The antibody fragment in this design run covered a mixed surface on a DUF4031 domain-containing protein from Vitreoscilla. A loop bearing an arginine and a pair of alanines lay near the middle, flanked by a helix of alternating basic and hydrophobic patches and by a cluster of aromatic side chains.

Target sequence: MTVWVDDMRIVKNGQDRCHLLADSWEEMHAFALQQLQLPKQRFHAASRLPHYDITWAERDRAIALGAILIHRRELVKKAHVLLAQKPFLTDEN

Starting antibody: VH: QVQLQQSGAELMNPGASVKISCKSTGYTFDLDLAEWVKQRPGHGLEWMGEIFPDVGVTNHNEKFKGKAIFTADASSNTAYMELSSLTSEDSAVYYCARRDMDDEGGAVYWGQGTLVTVSA VL: DVLMTQTPLSLPVSLGDQASISCRSSQTLRTFFNLLRIEWYLQKPGQSPKLLIYKVSNRASGVPDRVSGSGSGTDFTLKISRVEAEDLGVYYCFQYYLRTLTFGGGTKLEIK

The predicted pose of the binder on its target:
Amino acid sequence: MTVWVDDMRIVKNGQDRCHLLADSWEEMHAFALQQLQLPKQRFHAASRLPHYDITWAERDRAIALGAILIHRRELVKKAHVLLAQKPFLTDEN
Amino acid sequence: QVQLQQSGAELMNPGASVKISCKSTGYTFDLDLAEWVKQRPGHGLEWMGEIFPDVGVTNHNEKFKGKAIFTADASSNTAYMELSSLTSEDSAVYYCARRDMDDEGGAVYWGQGTLVTVSA
Amino acid sequence: DVLMTQTPLSLPVSLGDQASISCRSSQTLRTFFNLLRIEWYLQKPGQSPKLLIYKVSNRASGVPDRVSGSGSGTDFTLKISRVEAEDLGVYYCFQYYLRTLTFGGGTKLEIK
Repeated sequence: MTVWVDDMRIVKNGQDRCHLLADSWEEMHAFALQQLQLPKQRFHAASRLPHYDITWAERDRAIALGAILIHRRELVKKAHVLLAQKPFLTDEN
Repeated sequence: QVQLQQSGAELMNPGASVKISCKSTGYTFDLDLAEWVKQRPGHGLEWMGEIFPDVGVTNHNEKFKGKAIFTADASSNTAYMELSSLTSEDSAVYYCARRDMDDEGGAVYWGQGTLVTVSA
Repeated sequence: DVLMTQTPLSLPVSLGDQASISCRSSQTLRTFFNLLRIEWYLQKPGQSPKLLIYKVSNRASGVPDRVSGSGSGTDFTLKISRVEAEDLGVYYCFQYYLRTLTFGGGTKLEIK
């Protein structure tokens, strides 16, 4: 039960960005929305590799809260573990 | 300019195996994804599976587990698909497609297709 | 298993007509953040497929404004407002949901 952040450097709006995901859908959303307090729009559900976009400042906060830094290539392995699970069902979106 | 070059057409005996290559040039993918698509003569497209060449992670259409093996050589930008125990059902054009998963999905590059013919 | 039902199988048109192609997914569940995604491809005779639409409604580079995608839930539509000769061929929808990726059966757009 681990939250993962990567080492990517994607510049958006003058800020360096990277990715966040976790071992389960429930853990990922709870960490991102509740602990890190990201806006819901940071979730990229349209990607073949679902994730949250975070800034490097947000990554530093995530690491301080217990997230583990990994290489961006390893993120693919974590995403495939996540995609093998059924998402947590909610109300109509 | 990105170009995907697939290996040439193959005429195969039943029961044999064939390995098809898909080499990309003209672009360095940040997070490379290679996909394989089957099209039998007169039929639609059928997604077979995918590989992330840099890490070797694969995902198969269940129908093709045991039929197709996906591998890659990241240093040469080449993805491979091996088909085993060939039958007439395997006679088709096989396409590779490549995309960069960091690009949000707006660009897909296709190979020219490889015709595999399995003799009766 | 996720099934994609694409209709019609054949769509005869005159040049200048509007064309509409439907794609329906058997996947009906609403999930957290809606993970169902649709792409549309055109394949001309003797050619590789070409991406037209990604993420339901976004046009790929070089695709004219007369081609549009829409839809939600399980029902998705590709529209061509004024058919030109270059639009003729077979159209495929492509769905991905988690690790399941599936093409529709195809729709041949042809001159009547």

All structures and binding changes here were computed, with each outcome reflecting how a prediction model rated the interface, and nothing was measured. Numbering runs sequentially along each chain. Antibody residues are labelled heavy-chain or light-chain, and unlabelled residues belong to the target. Each variant was compared with the baseline, the best design up to that point.

The first variant carried light-chain Arg99Leu, in CDR-L3, where the arginine rested against Leu83 of the target helix. It was predicted to bind better and became the baseline. The leucine kept that contact and added His80 and Ala84. This stretch of helix is largely nonpolar, so a compact hydrophobic side chain probably suited it better than a long, charged one.

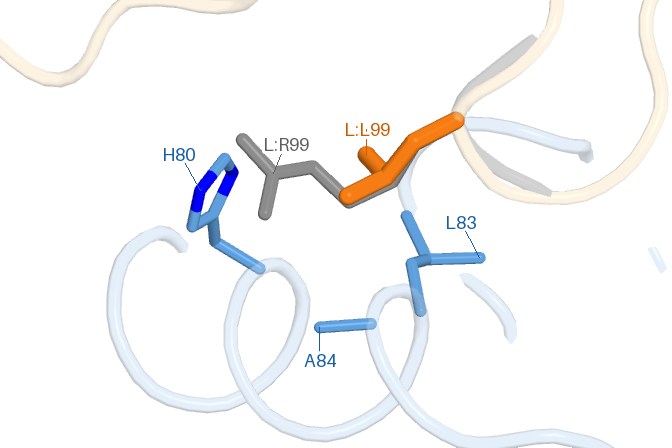
Light-chain Arg99Leu beside His80, Leu83 and Ala84, with the old side chain in gray, the new one in orange and target residues in blue. Dashes in these pictures mark polar contacts in a single prediction; only those that persist from model to model count as bonds in the text.

Heavy-chain Phe52Tyr added a hydroxyl to a CDR-H2 ring that lay against Arg48 and Val76. Predicted binding improved, and the edit was kept. The tyrosine had the same partners, while heavy-chain Leu31 gained Met8 and Leu75. No hydrogen bond from the hydroxyl to the target appeared, so the benefit may have come from the way neighbouring residues settled.

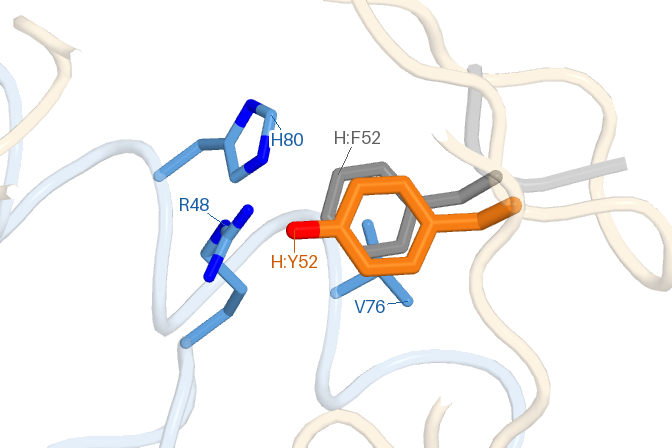
Heavy-chain Phe52Tyr with Arg48, Val76 and His80.

Next came heavy-chain Gly105Phe in CDR-H3 and light-chain Asn34Tyr in CDR-L1, replacing residues that only grazed Ser47 and Ala45, respectively. The pair was predicted to bind worse and was dropped. The tyrosine reached Pro87 and Leu89, but the phenylalanine found no lasting partner, and heavy-chain Leu31 lost Met8 and Leu75. The added bulk may have cost more than it supplied, though neither edit was tested alone.

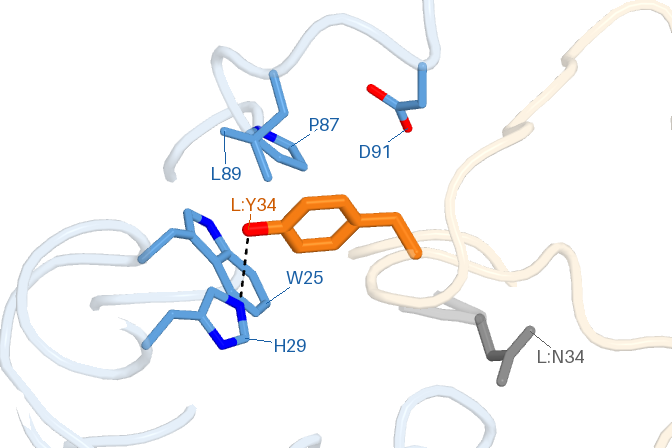
Light-chain Asn34Tyr with Trp25, His29, Pro87, Leu89 and Asp91.

Another variant combined light-chain Arg30Tyr with light-chain Leu98Ile. The arginine formed a salt bridge with Asp91, and the leucine sat against Leu83 and Pro87. The prediction was for much worse binding, so the baseline stood. The tyrosine merely brushed Leu89 and Glu92, while the isoleucine traded Leu83 for Lys86, and neighbouring light-chain Leu99 lost His80. Either the missing charge pair or the looser fit along the helix could have been responsible.

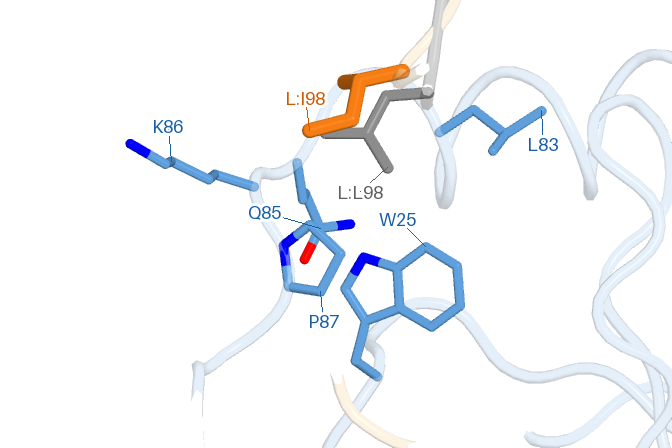
Light-chain Leu98Ile with Trp25, Leu83, Lys86 and Pro87.

Heavy-chain Val55Trp enlarged a CDR-H2 residue that touched Arg73 and Val76. This variant was predicted to bind worse and was set aside. The tryptophan kept both contacts and added a hydrogen bond to the Arg72 backbone, but heavy-chain Leu33 lost Arg48, heavy-chain Met101 lost Val76 and heavy-chain Asp102 lost His19. In this setting, accommodating the large ring seems to have disturbed other loops.

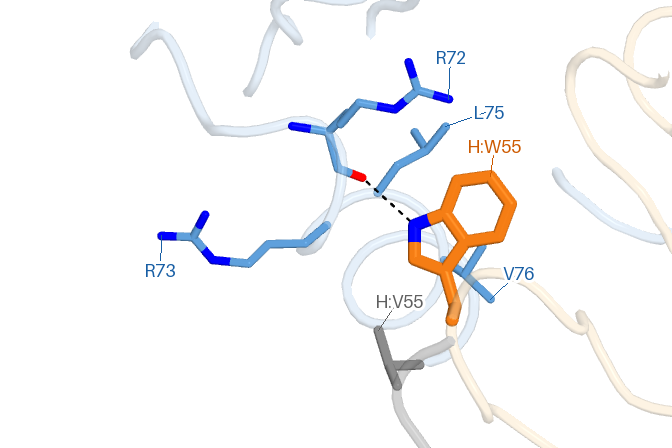
Heavy-chain Val55Trp with Arg72, Arg73, Leu75 and Val76.

Heavy-chain Asp30Ile and heavy-chain Met101Gly were then tried together. The CDR-H1 aspartate hydrogen-bonded to Arg72 through its backbone. The CDR-H3 methionine touched Arg48, Leu49 and Val76, and its backbone paired with that of Ser47 through Leu49. Binding was predicted to be better, and both edits entered the baseline.

The isoleucine kept the bond to Arg72 and added hydrophobic contact with Met8 and Ile10. The glycine retained only the Leu49 backbone bond, but heavy-chain Tyr52 now reached Leu49 and heavy-chain Glu104 bonded to the Ala45 backbone. Covering a nonpolar patch and giving CDR-H3 room to settle are both plausible explanations.

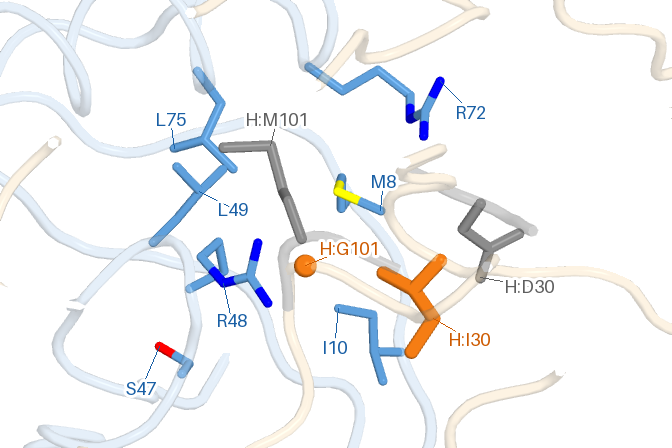
Heavy-chain Met101Gly and Asp30Ile with Met8, Ile10, Ser47, Arg48, Leu49 and Arg72.

The following variant paired heavy-chain Arg99Leu with light-chain Leu36Thr. The CDR-H3 arginine lay against Arg48 despite their shared positive charge, and the CDR-L1 leucine skimmed Ala45 and Ala46. It was predicted to bind far worse and was discarded. Neither new residue held a stable contact, the antibody shifted on the target, and heavy-chain Ile30 lost Ile10 and Arg72. One or both original residues may have helped hold the loops in position.

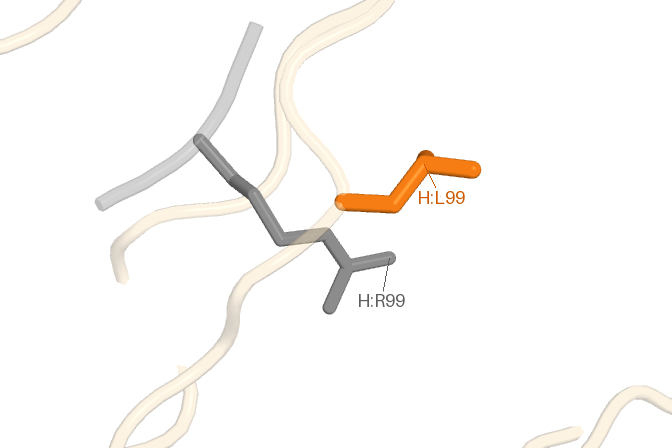
Heavy-chain Arg99Leu, with the old binder overlaid on the new pose and no target residue near enough to draw.

Light-chain Arg37Tyr replaced a CDR-L1 arginine that hydrogen-bonded to the backbone of Ala45 and Ser47. Predicted binding fell sharply, and the arginine stayed. The tyrosine leaned on Ala45 and Ala46 and bonded to the Ala46 backbone instead. An arginine can donate hydrogen bonds to several backbone carbonyls at once, a job that a single hydroxyl probably could not take over.

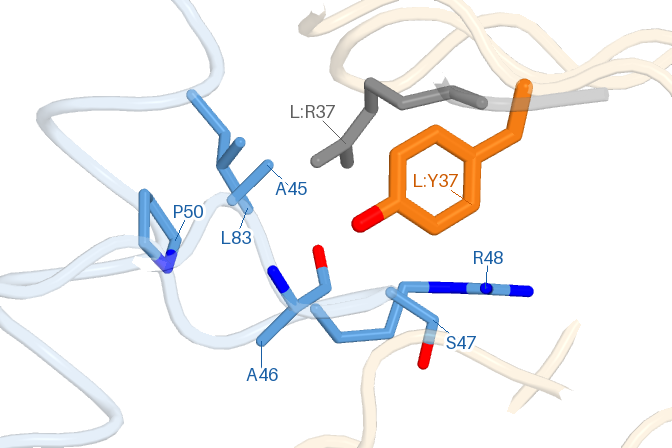
Light-chain Arg37Tyr with Ala45, Ala46, Ser47 and Arg48.

Heavy-chain Leu33Phe changed a CDR-H1 residue in contact with Arg48. The variant was predicted to bind much worse and was not kept. The ring touched both Arg48 and Leu49, but the salt bridge from heavy-chain Glu35 to Arg48 disappeared. The larger side chain likely crowded the pocket that held the target's arginine.

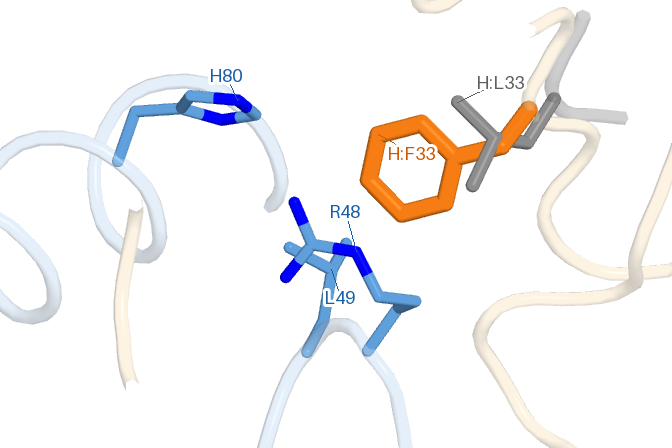
Heavy-chain Leu33Phe with Arg48, Leu49 and His80.

Heavy-chain Val55Trp returned on the baseline that now included heavy-chain Ile30 and Gly101, with the valine still against Arg73 and Val76. Predicted binding was about the same, and the baseline was retained. The tryptophan again bonded to the Arg72 backbone, while heavy-chain Ile30 lost its own bond to Arg72, perhaps an even trade. The same edit could evidently fare differently as its surroundings changed.

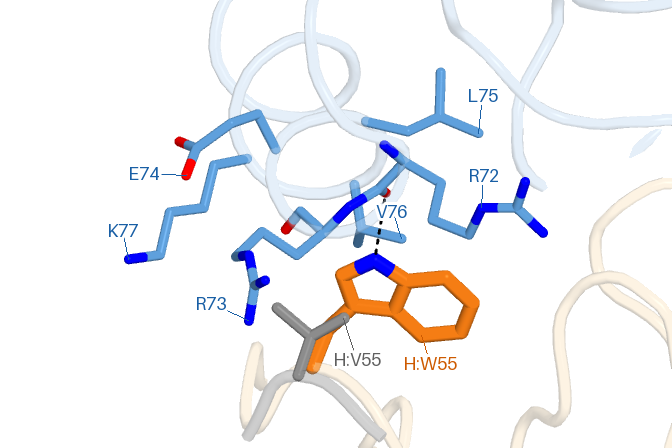
Heavy-chain Val55Trp with Arg72, Arg73, Val76 and Lys77.

Light-chain Tyr97Trp enlarged a CDR-L3 residue that only just reached Lys86. The prediction was essentially unchanged, so the tyrosine remained. The tryptophan met Pro87, while light-chain Phe32 lost Phe43, and the gain and loss may have cancelled.

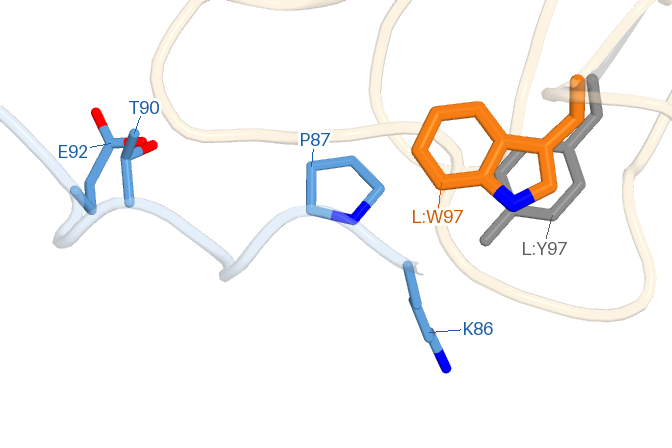
Light-chain Tyr97Trp with Lys86, Pro87, Thr90 and Glu92.

Heavy-chain Ile30Glu and heavy-chain Arg99Glu introduced two acids. The isoleucine had covered Met8 and Ile10 and bonded to Arg72, and the arginine had sat beside Arg48. This combination was predicted to bind worse and was dropped. Heavy-chain Glu99 did form a salt bridge with Arg48, but heavy-chain Glu30 kept only Ile10, and light-chain Arg37 lost its bond to Ser47. Since Arg48 already had acidic partners, another may have added too little to offset placing a charge on a hydrophobic patch.

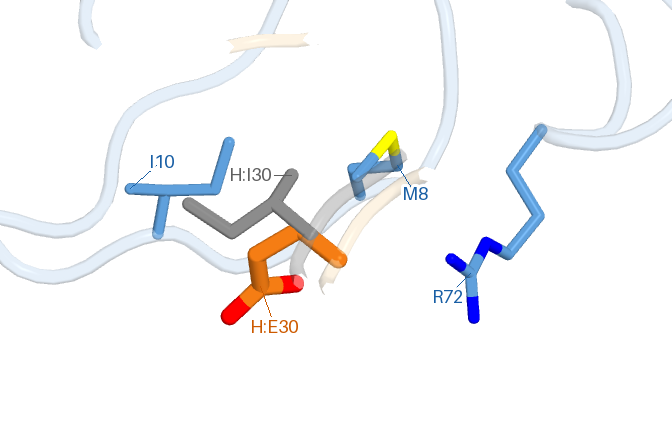
Heavy-chain Ile30Glu with Met8, Ile10 and Arg72.

Light-chain Phe33Leu shrank a CDR-L1 residue touching His29, Phe43 and Pro87. It made no appreciable difference to predicted binding and was not carried forward. The leucine kept Phe43 and exchanged the others for Trp25 and Pro50, suggesting that this patch could accept more than one hydrophobic shape.

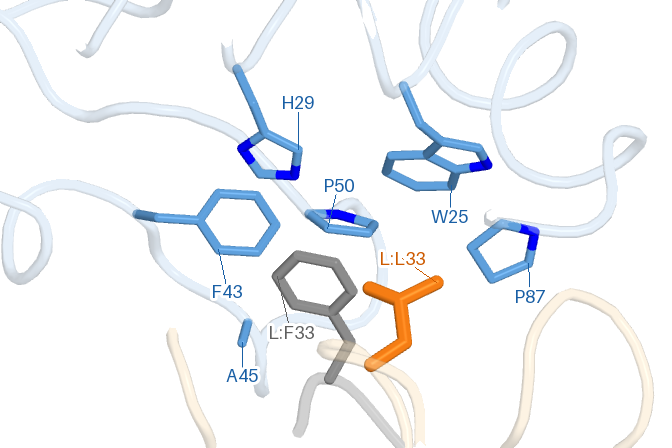
Light-chain Phe33Leu with Trp25, His29, Phe43, Pro50 and Pro87.

A broader variant combined heavy-chain Leu31Val, Asp54Glu and Val55Trp with light-chain Thr31Ile. Beforehand, the leucine touched Leu75, the aspartate grazed Arg72, the valine met Arg73 and Val76, and the threonine lay on Pro87. The set was predicted to bind better and became the baseline.

Heavy-chain Glu54, a carbon longer than aspartate, formed a salt bridge with Arg72, and heavy-chain Trp55 bonded to that residue's backbone. Light-chain Ile31 settled against Trp25 and Phe43, while heavy-chain Val31 made only faint contact. Because the tryptophan had not helped alone, the gain probably depended on its companions, although none can be singled out.

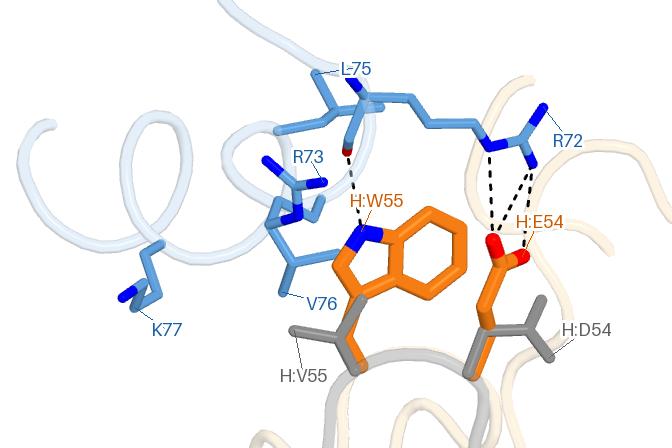
Heavy-chain Val55Trp and Asp54Glu with Arg72, Arg73, Leu75, Val76 and Lys77.

Heavy-chain Glu104Leu was tested with light-chain Phe94Leu. The CDR-H3 glutamate touched His44 and Ala46 and hydrogen-bonded to the backbone of Ala45 and Ala46, while the CDR-L3 phenylalanine had slight contact with Arg48. Much worse binding was predicted, and both edits were rejected. Heavy-chain Leu104 lay along Ala46 through Arg48 and bonded to Ala46 only through its backbone, light-chain Leu94 had no consistent contact, and the heavy-chain Glu35 salt bridge broke. Either edit could have unsettled the polar network around the target loop.

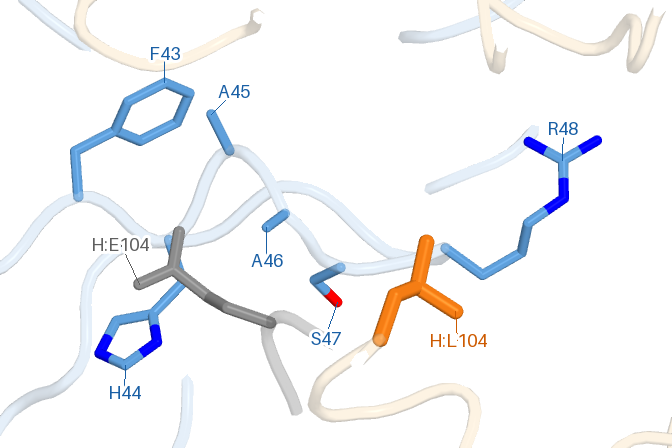
Heavy-chain Glu104Leu with His44, Ala45, Ala46, Ser47 and Arg48.

Heavy-chain Tyr52Asn, Trp55Tyr and Glu104Asp came together with light-chain Phe32Thr, each shrinking a side chain. The tyrosine had covered Leu49 and Val76, the tryptophan Arg72, Arg73 and Val76, the glutamate His44 through Ala46, and the phenylalanine His29, Leu33 and Phe43. The variant was predicted to bind far worse, leaving the baseline in place.

The antibody moved on the target and lost the heavy-chain Glu35 salt bridge. Heavy-chain Asn52 scarcely reached Val76, and heavy-chain Asp104 held nothing steadily. Hydrogen bonds from heavy-chain Tyr55 to Arg72 and from light-chain Thr32 to the Phe88 backbone apparently could not replace the lost packing and reach.

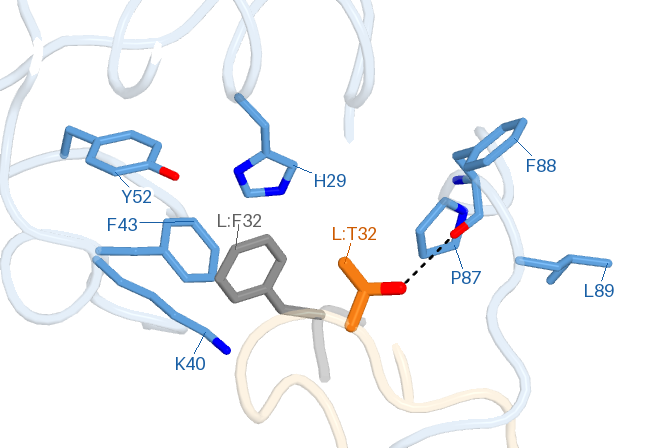
Light-chain Phe32Thr with His29, Phe43, Pro87 and Phe88.

Light-chain Leu99His revisited the leucine lying against His80, Leu83 and Ala84. Predicted binding dropped steeply, so the leucine stayed. The histidine lost Ala84, and light-chain Ile31 came away from Trp25 and Phe43. With both arginine and histidine trailing leucine, this site appeared to prefer a nonpolar side chain.

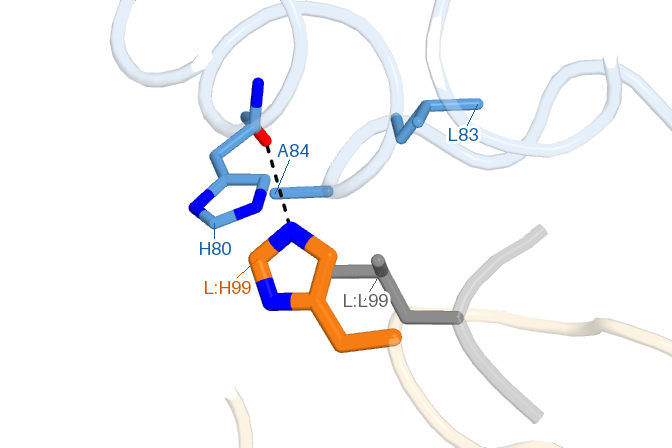
Light-chain Leu99His with His80, Leu83 and Ala84.

The best design overall carried heavy-chain Asp30Ile, Leu31Val, Phe52Tyr, Asp54Glu, Val55Trp and Met101Gly, plus light-chain Thr31Ile and Arg99Leu. It was predicted to bind far better than the starting antibody, with a confidently modelled interface.

Final antibody: VH: QVQLQQSGAELMNPGASVKISCKSTGYTFIVDLAEWVKQRPGHGLEWMGEIYPEWGVTNHNEKFKGKAIFTADASSNTAYMELSSLTSEDSAVYYCARRDGDDEGGAVYWGQGTLVTVSA VL: DVLMTQTPLSLPVSLGDQASISCRSSQTLRIFFNLLRIEWYLQKPGQSPKLLIYKVSNRASGVPDRVSGSGSGTDFTLKISRVEAEDLGVYYCFQYYLLTLTFGGGTKLEIK

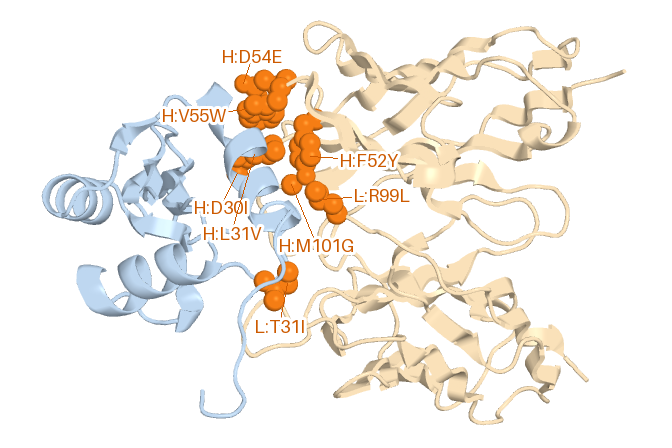
The final complex, with the target in pale blue, the antibody in pale orange and side chains that differ from the start as orange spheres.

On this target, the predictions favored a precise polar grip on the central loop. Arg48 was held by the acids heavy-chain Glu35 and Glu50, with heavy-chain Leu33 alongside, while light-chain Arg37 and heavy-chain Glu104 hydrogen-bonded to the loop's backbone. Variants that replaced heavy-chain Arg99 fared worse despite its like charge, though each also carried another edit.

Around that centre, the predictions favored hydrophobic cover: leucine at light-chain 99 against His80, Leu83 and Ala84, and tyrosine at heavy-chain 52 over Leu49 and Val76. Isoleucines at heavy-chain 30 and light-chain 31, facing Ile10 and the Trp25 and Phe43 patch, were favored as parts of combinations, as were heavy-chain Gly101 against the loop and heavy-chain Glu54 and Trp55 at Arg72. The changes to avoid, by these predictions, were extra bulk beside Arg48, polar side chains on the hydrophobic patches, and the loss of side chains that bonded to the central loop's backbone.